The starting design is a nanobody, modelled with all three CDR loops against a WG repeat-containing protein from Campylobacterales. The structures and binding changes described here are all computed, not measured.

Target sequence: MARVELNRRWGFIDRSGKFVIEPKFDDAWNFNEGLAGVKLNGKYGFIDKNGEFVIKPNFDDAWYFREGLASVGLNGKIGLIDKSGKFVIKPKFDDAWNFNEGLAGVKLNGKYGFIDKSGKIVIEPIFDDIDY

Starting nanobody: QVQLVESGGGLVQAGGSLTLSCVASGRTSDIYAIGWFRQAPGKEREFVAAISWRFSSTNYADSVKGRFTISRDDAKNTVYLQMNSLKPEETAVYYCAASELGGIRRRPRYYDYWGQGTQVTVSS

The predicted pose of the binder on its target:
Amino acid sequence: MARVELNRRWGFIDRSGKFVIEPKFDDAWNFNEGLAGVKLNGKYGFIDKNGEFVIKPNFDDAWYFREGLASVGLNGKIGLIDKSGKFVIKPKFDDAWNFNEGLAGVKLNGKYGFIDKSGKIVIEPIFDDIDY
Amino acid sequence: QVQLVESGGGLVQAGGSLTLSCVASGRTSDIYAIGWFRQAPGKEREFVAAISWRFSSTNYADSVKGRFTISRDDAKNTVYLQMNSLKPEETAVYYCAASELGGIRRRPRYYDYWGQGTQVTVSS
């Protein structure tokens, strides 16, 4: 499926150009790992390929799923959710990186560290910079 | 697929101020961060500042902290760099750049889209 915008609303089309999900979202990501982040009425949630919300709109911001986790924004902080919408890490980070080989860089109080996919801090946020 | 256009460069006296603009167009929905890099003649591009297009978090090089402010205007798809108390060594071409990678990156190799650059000259 391809993400498309029509009349300032986002929807999704099949390979023949026919709408599978009619344009209705204020913003939308491509599908990744079976889910797409979408914005409806000012909040982000996640839909399946049928256009049904798996995770209801609740977040101020969202990024797409990678390795089963997605970054979400709430009250100016970043947390991580699984595909059911359950927090693996409640919102607390200033910034969060994509997972790569089971680790993600995170920024907390201006310092960098690393977490694993369970949300466990593997390297405490004490570094001034990372190249990852 | 993403176009970045810088403006606002020019000549300014040391201690002066300048505001740079970066207008993004095209497929901007996949962009995580937009940032500014600068390159003096014969030098490598160096990080100045960046802002998350999604989460509004910011990141500044130590050399500009407290003097430069990065901000965004979503309605205009524009990122601004307010540069105060400019120093002669900050004379450079300033580039706007965009990355699709999660987390703000400080190295040029992580940025896939680049503007043409705008000259900033700080006279002593």
């Amino acid at each position: 499926m391809a993400r498309v915008e029509l009349n300032r609303r986002w929807g999704f089309i099949d390979r023949s150009g026919k709408f599978v999900i009619e344009p209705k979202f204020d913003d939308a990501w491509n599908f990744n790992e079976g889910l797409a982040g979408v914005k409806l009425n000012g909040k982000y949630g996640f839909i399946d390929k049928n256009g049904e919300f798996v995770i209801k709109p609740n977040f101020d911001d969202a990024w797409y799923f990678r390795e089963g986790l997605a970054s979400v924004g709430l009250n100016g902080k970043i947390g991580l959710i699984d595909k059911s919408g359950k927090f693996v890490i409640k919102p607390k980070f200033d910034d969060a990186w994509n997972f790569n080989e089971g680790l993600a860089g995170v920024k907390l109080n201006g310092k960098y560290g690393f977490i694993d996919k369970s949300g466990k801090i593997v390297i405490e946020p004490i570094f001034d910079d990372i190249d990852y | 697929q993403v176009q970045l256009v810088e403006s606002g460069g020019g000549l300014v006296q040391a201690g002066g101020s300048l505001t740079l603009s970066c207008v993004a167009s095209g497929r901007t929905s996949d962009i995580y961060a937009i940032g500014w890099f600068r390159q003096a003649p014969g030098k490598e591009r160096e990080f100045v500042a960046a802002i998350s297009w999604r989460f509004s978090s910011t990141n500044y090089a130590d050399s500009v902290k407290g003097r430069f402010t990065i901000s965004r205007d979503d309605a205009k798809n524009t990122v601004y760099l307010q540069m105060n108390s400019l120093k002669p060594e900050e004379t450079a071409v300033y580039y706007c750049a965009a990355s699709e990678l999660g987390g703000i990156r400080r190295r040029p190799r992580y940025y896939d889209y680049w503007g043409q650059g705008t000259q900033v000259t700080v006279s002593s």

Numbering runs sequentially along each chain, not by an antibody scheme. CDR1 reaches the target's Arg3, Trp63 and Asp95. In CDR2, Phe55 lies against the target's strands around Trp63 and Ile78. CDR3 hydrogen-bonds through its backbone to target Asp95, Ala96 and Asn98, and its arginines pair with target Asp129 and Asp131. Every replacement is made in the nanobody, starting from the incumbent, the best design so far.

In D30W + I31L + G102Y, Asp30 starts out paired with target Arg3, Ile31 grazes target Trp63, and Gly102 bonds through its backbone to target Asn98. Is the combination predicted to improve binding, or is it a liability? It's a large liability. No reliable pose emerges. The added aromatic bulk may not fit, but no single replacement can be blamed.

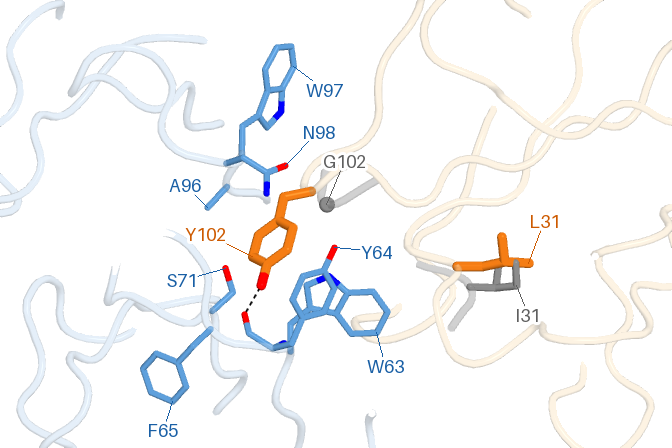
G102Y and I31L near target Trp63, Trp97 and Asn98, with old side chains gray, new ones orange and target residues blue. In every panel, a dashed line is a polar contact in that particular model; only those that persist from model to model count as bonds in the text.

S29H + D30E + S57A replaces Ser29 and Asp30, both contacting target Arg3, and Ser57, which brushes target Asp94 and Asp95. Is this design expected to bind less or more avidly than the incumbent? More avidly, and it takes over. His29 keeps the Arg3 hydrogen bond, rests against target Arg3 and Trp29, and bonds to the target's Ala28 backbone. Glu30 bonds to target Asn30, and Ala57 settles against target Asp95. Broader contact probably outweighs the lost salt bridge, though the credit is shared.

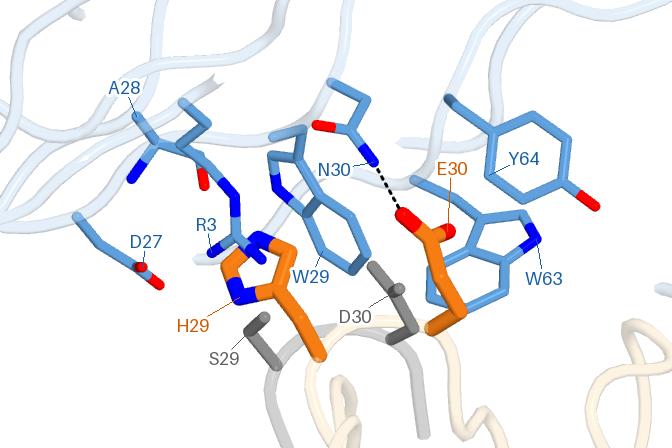
S29H and D30E beside target Arg3, Ala28, Trp29 and Asn30.

I31T changes the CDR1 isoleucine at the edge of target Trp63. Rate its predicted effect: helps, hurts, or neutral? It hurts. Thr31 skims the same ring, and the binder's Thr58 gains a backbone hydrogen bond to target Lys107, so the contacts do not explain the decline.

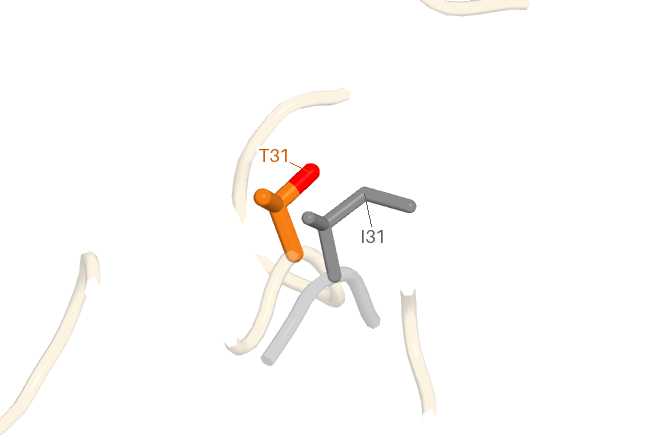
I31T, with no target residue close enough to be drawn.

G102D + R106S + R109E alters CDR3, where Gly102 bonds to target Asn98, and Arg106 and Arg109 pair with target Asp129 and Asp131, respectively. Does the design gain or lose predicted affinity? It loses a great deal. Asp102 finds a salt bridge with target Arg66 and Ser106 hydrogen-bonds to Asp129, but Glu109 has no lasting contact, and the binder's Arg107 lets go of Asp129. The loop likely becomes too negative for this acidic patch.

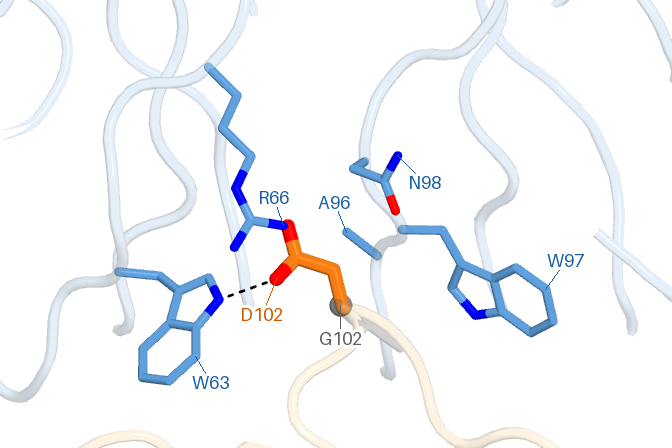
G102D among target Trp63, Arg66, Trp97 and Asn98.

H29F + S56L + A57K replaces His29, which touches target Arg3, Ala28 and Trp29; Ser56, just within reach of target Gly76; and Ala57, lying on target Asp95. Is this a modelled improvement or a liability? It's a large liability. Phe29 keeps only its packing against Arg3, and Leu56 has no stable partner, although Lys57 bonds to the target backbone at Gly76 and Asp94. Losing histidine's hydrogen bonds, which phenylalanine's ring cannot make, may contribute.

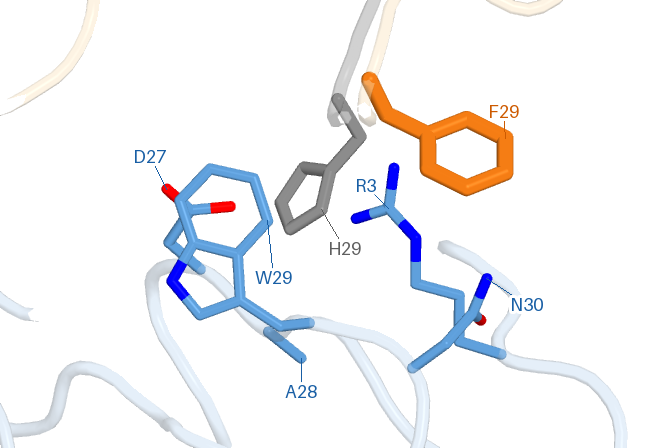
H29F near target Arg3, Ala28 and Trp29.

G102L adds a side chain where glycine offers only its backbone bond to target Asn98. Would you expect the computed binding to be less or more avid? More avid, making this the incumbent. Leu102 preserves the bond and nestles against target Trp63, Trp97 and Asn98. A medium-sized hydrophobic group plausibly covers aromatic surface that glycine leaves bare.

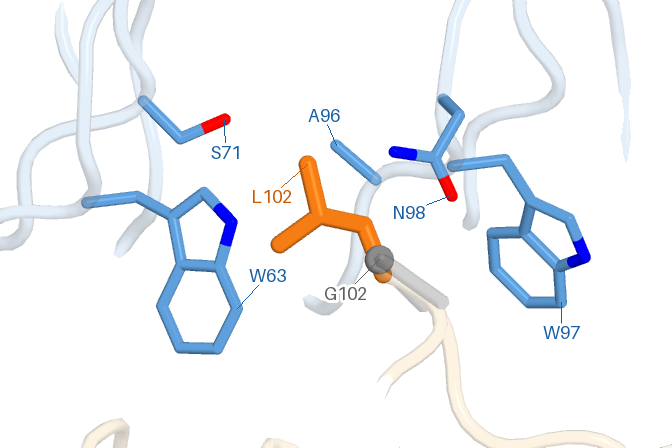
G102L beside target Trp63, Trp97 and Asn98.

R27E + I31T + R106N changes Arg27, now without a steady partner; Ile31, at the fringe of target Trp63; and Arg106, paired with target Asp129. Does the prediction say it helps, hurts, or is neutral? It helps, and all three replacements carry forward. Asn106 hydrogen-bonds to Asp129, while Glu27 and Thr31 remain peripheral. The binder's His29, Arg54 and Ser56 gain packing against target Asp27, Asp61 and Gly76, respectively, though Ser56 loses a hydrogen bond. Since I31T alone hurts an earlier incumbent, the benefit may come from its companions or the changed context.

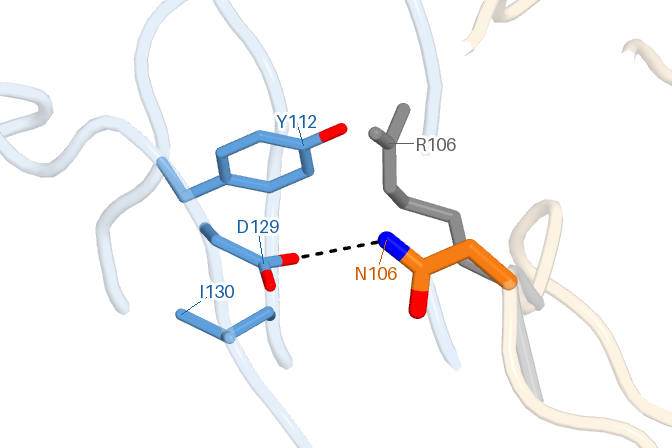
R106N near target Tyr112, Asp129 and Ile130.

L102D puts an acid where leucine lies against target Trp63, Trp97 and Asn98. Tell me whether predicted affinity rises or falls. It falls sharply. Asp102 hydrogen-bonds to Trp63 and forms a salt bridge with target Arg66, while the binder's His29 and Ser56 lose contacts. The new bonds probably cannot repay the cost of stripping water from a charge beside two tryptophans.

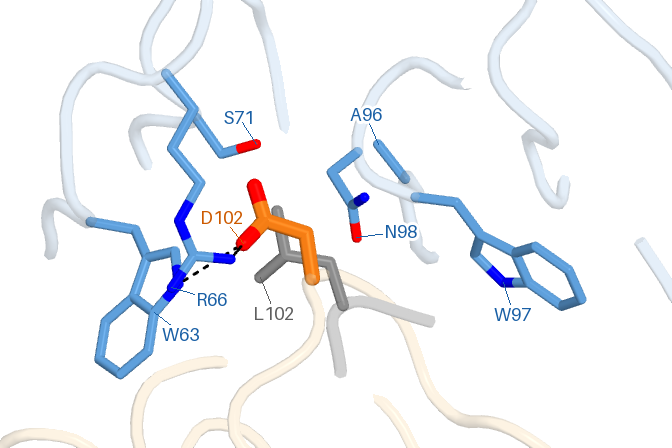
L102D among target Trp63, Arg66, Trp97 and Asn98.

Y32N shortens the CDR1 residue that leans on target Trp63 and hydrogen-bonds to target Asp95. Does it improve predicted binding, or is it a liability? It's a large liability. Asn32 still touches Trp63 but loses the Asp95 bond, and the binder's His29, Phe55 and Ser56 each shed a contact. Tyrosine's ring and hydroxyl seem suited to spanning both partners.

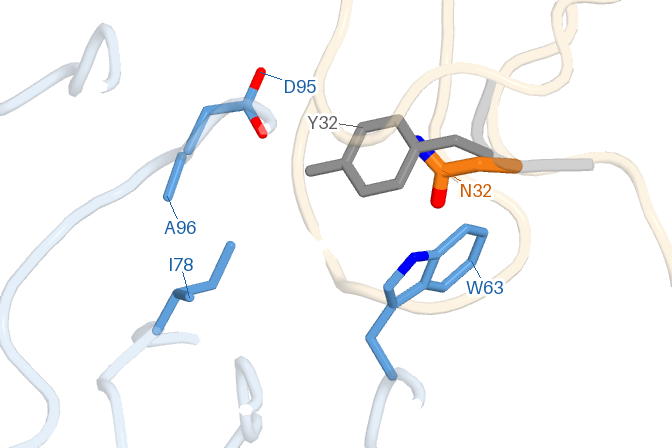
Y32N near target Trp63, Ile78 and Asp95.

T31D + L102K + R105K replaces Thr31, grazing target Trp63; Leu102, set against target Trp63 and Trp97; and Arg105, which lies on Trp97 and bonds to the target's Tyr132 backbone. Is the design predicted to bind less or more avidly? Far less avidly, with no dependable pose. A charge at position 102 is again a suspect, but the other replacements could matter as much.

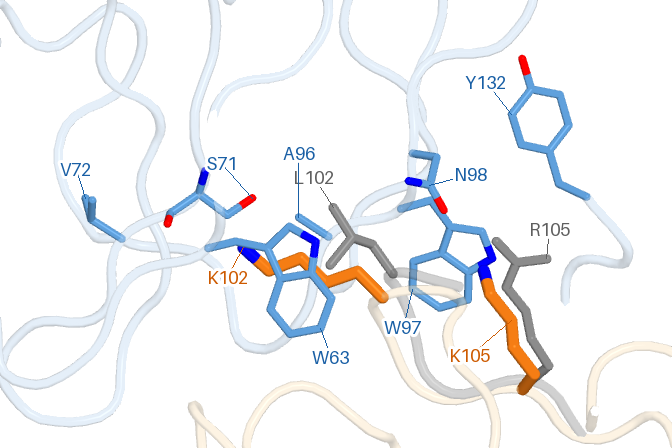
L102K and R105K, laid onto the incumbent's pose, near target Trp63, Trp97 and Tyr132.

I104V trims a CDR3 residue whose backbone bonds to target Asp95. Rate the computed effect: helps, hurts, or neutral? It is about neutral, so the incumbent keeps Ile104. Val104 makes the same bond, suggesting that isoleucine's extra carbon contributes little.

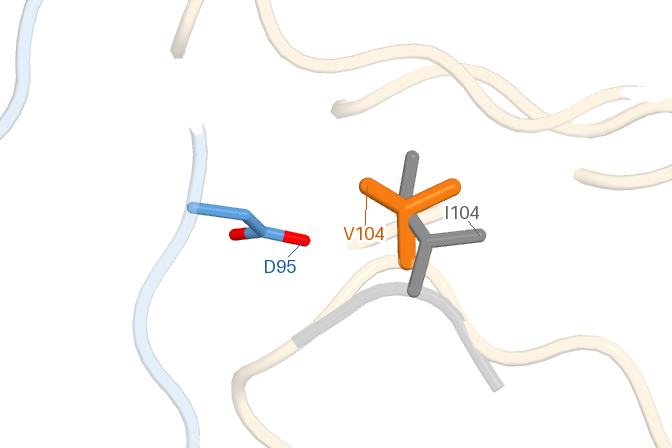
I104V beside target Asp95.

S56N + G103V + I104Y enlarges Ser56, which rests on target Gly76, and Gly103 and Ile104, whose backbones bond to target Ala96 and Asp95, respectively. Does the design gain or lose modelled affinity? It loses heavily, and no convincing pose remains. Backbones that pair so closely may leave no room for valine at 103, though the three replacements cannot be separated.

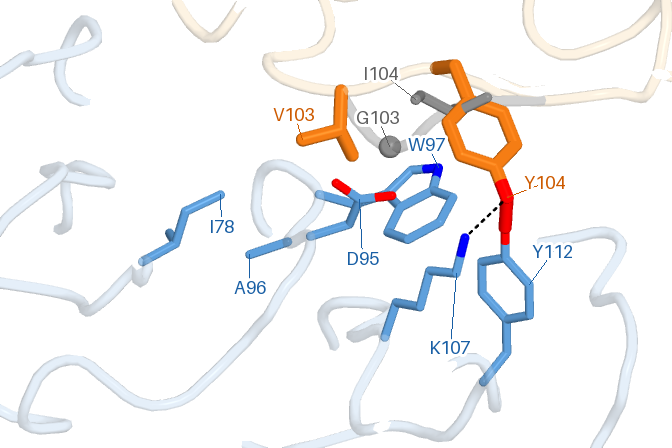
I104Y and G103V near target Asp95, Ala96, Trp97 and Tyr112.

I104P places proline at the residue whose backbone bonds to target Asp95. Is it predicted to be an improvement or a liability? A large liability, leaving the pose uncertain. Unlike isoleucine and valine, proline has no backbone NH and restricts the chain's shape, so it probably disrupts the loop's pairing with the target.

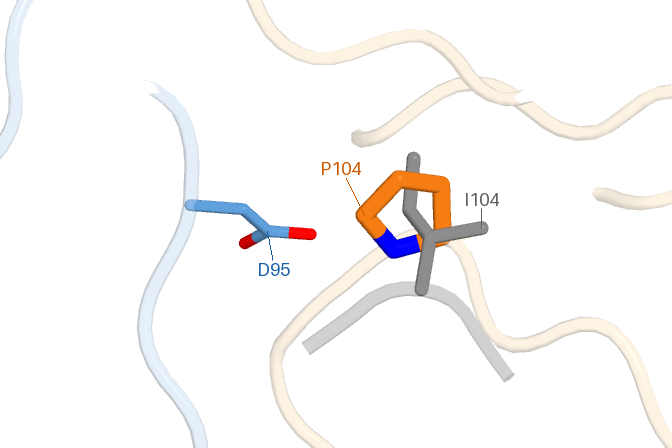
I104P, laid onto the incumbent's pose, beside target Asp95.

S56T + A57L + L101G changes Ser56 and Ala57, lying on target Gly76 and Asp95, and Leu101, which only brushes target Asn98. Should we expect less or more avid binding? Much less avid binding is predicted, without a trustworthy pose. Larger side chains may crowd CDR2, or glycine may loosen CDR3; the cause is unresolved.

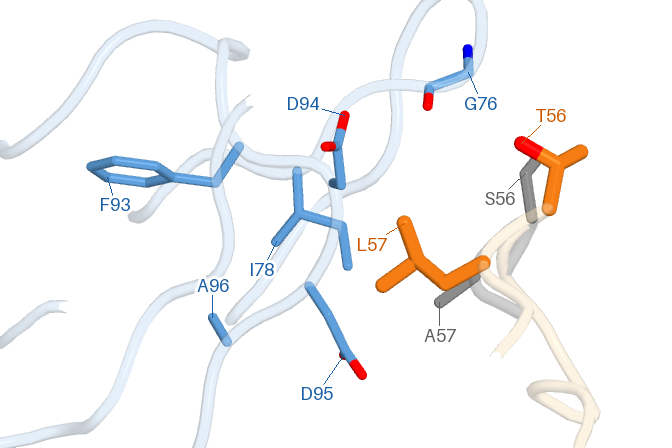
A57L and S56T, laid onto the incumbent's pose, near target Gly76, Asp94 and Asp95.

Y32R puts a positive charge in place of the tyrosine bridging target Trp63 and Asp95. Rate the prediction: helps, hurts, or neutral? It hurts greatly, and no credible pose is found. Arginine could in principle pair with Asp95, but together with Y32N the result suggests that tyrosine's shape matters here.

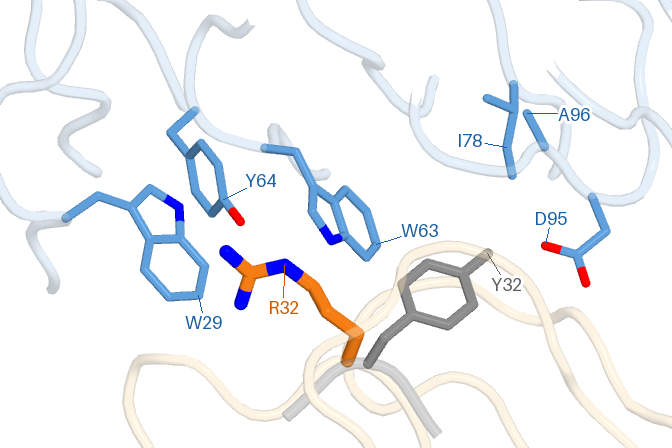
Y32R near target Trp29, Trp63 and Asp95.

The best design overall carries R27E + S29H + D30E + I31T + S57A + G102L + R106N. Its modelled interface is confident, and it is predicted to bind far better than the starting nanobody.

Final nanobody: QVQLVESGGGLVQAGGSLTLSCVASGETHETYAIGWFRQAPGKEREFVAAISWRFSATNYADSVKGRFTISRDDAKNTVYLQMNSLKPEETAVYYCAASELLGIRNRPRYYDYWGQGTQVTVSS

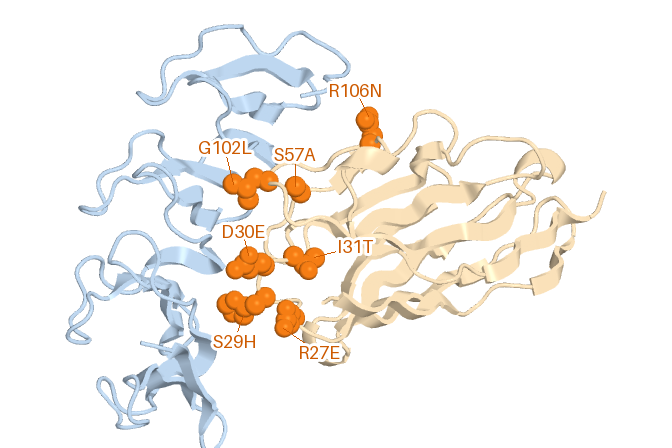
The whole final complex, with the target pale blue, the binder pale orange and side chains that differ from the start as orange spheres.

The predictions favor a binder that covers the target's tryptophans and hydrogen-bonds around them. Single replacements give the firmest guidance: leucine at binder position 102 against target Trp63 and Trp97, tyrosine at 32 linking target Trp63 and Asp95, and isoleucine or valine at 104, with its backbone bonded to Asp95. They disfavor aspartate at 102, asparagine or arginine at 32, and proline at 104.

Combined replacements suggest, less firmly, histidine at binder position 29 beside target Arg3 and Trp29, small residues at 56 and 57, and glycine at 103. The binder's Arg54 and Phe55, never replaced, cover the area around target Trp63, and its Arg105 lies on target Trp97. Near target Asp129 and Asp131, the favored design keeps its Arg107 and Arg109, while neutral asparagine serves at 106. Adding negative charge to CDR3 looks unfavorable, even when it creates a new salt bridge.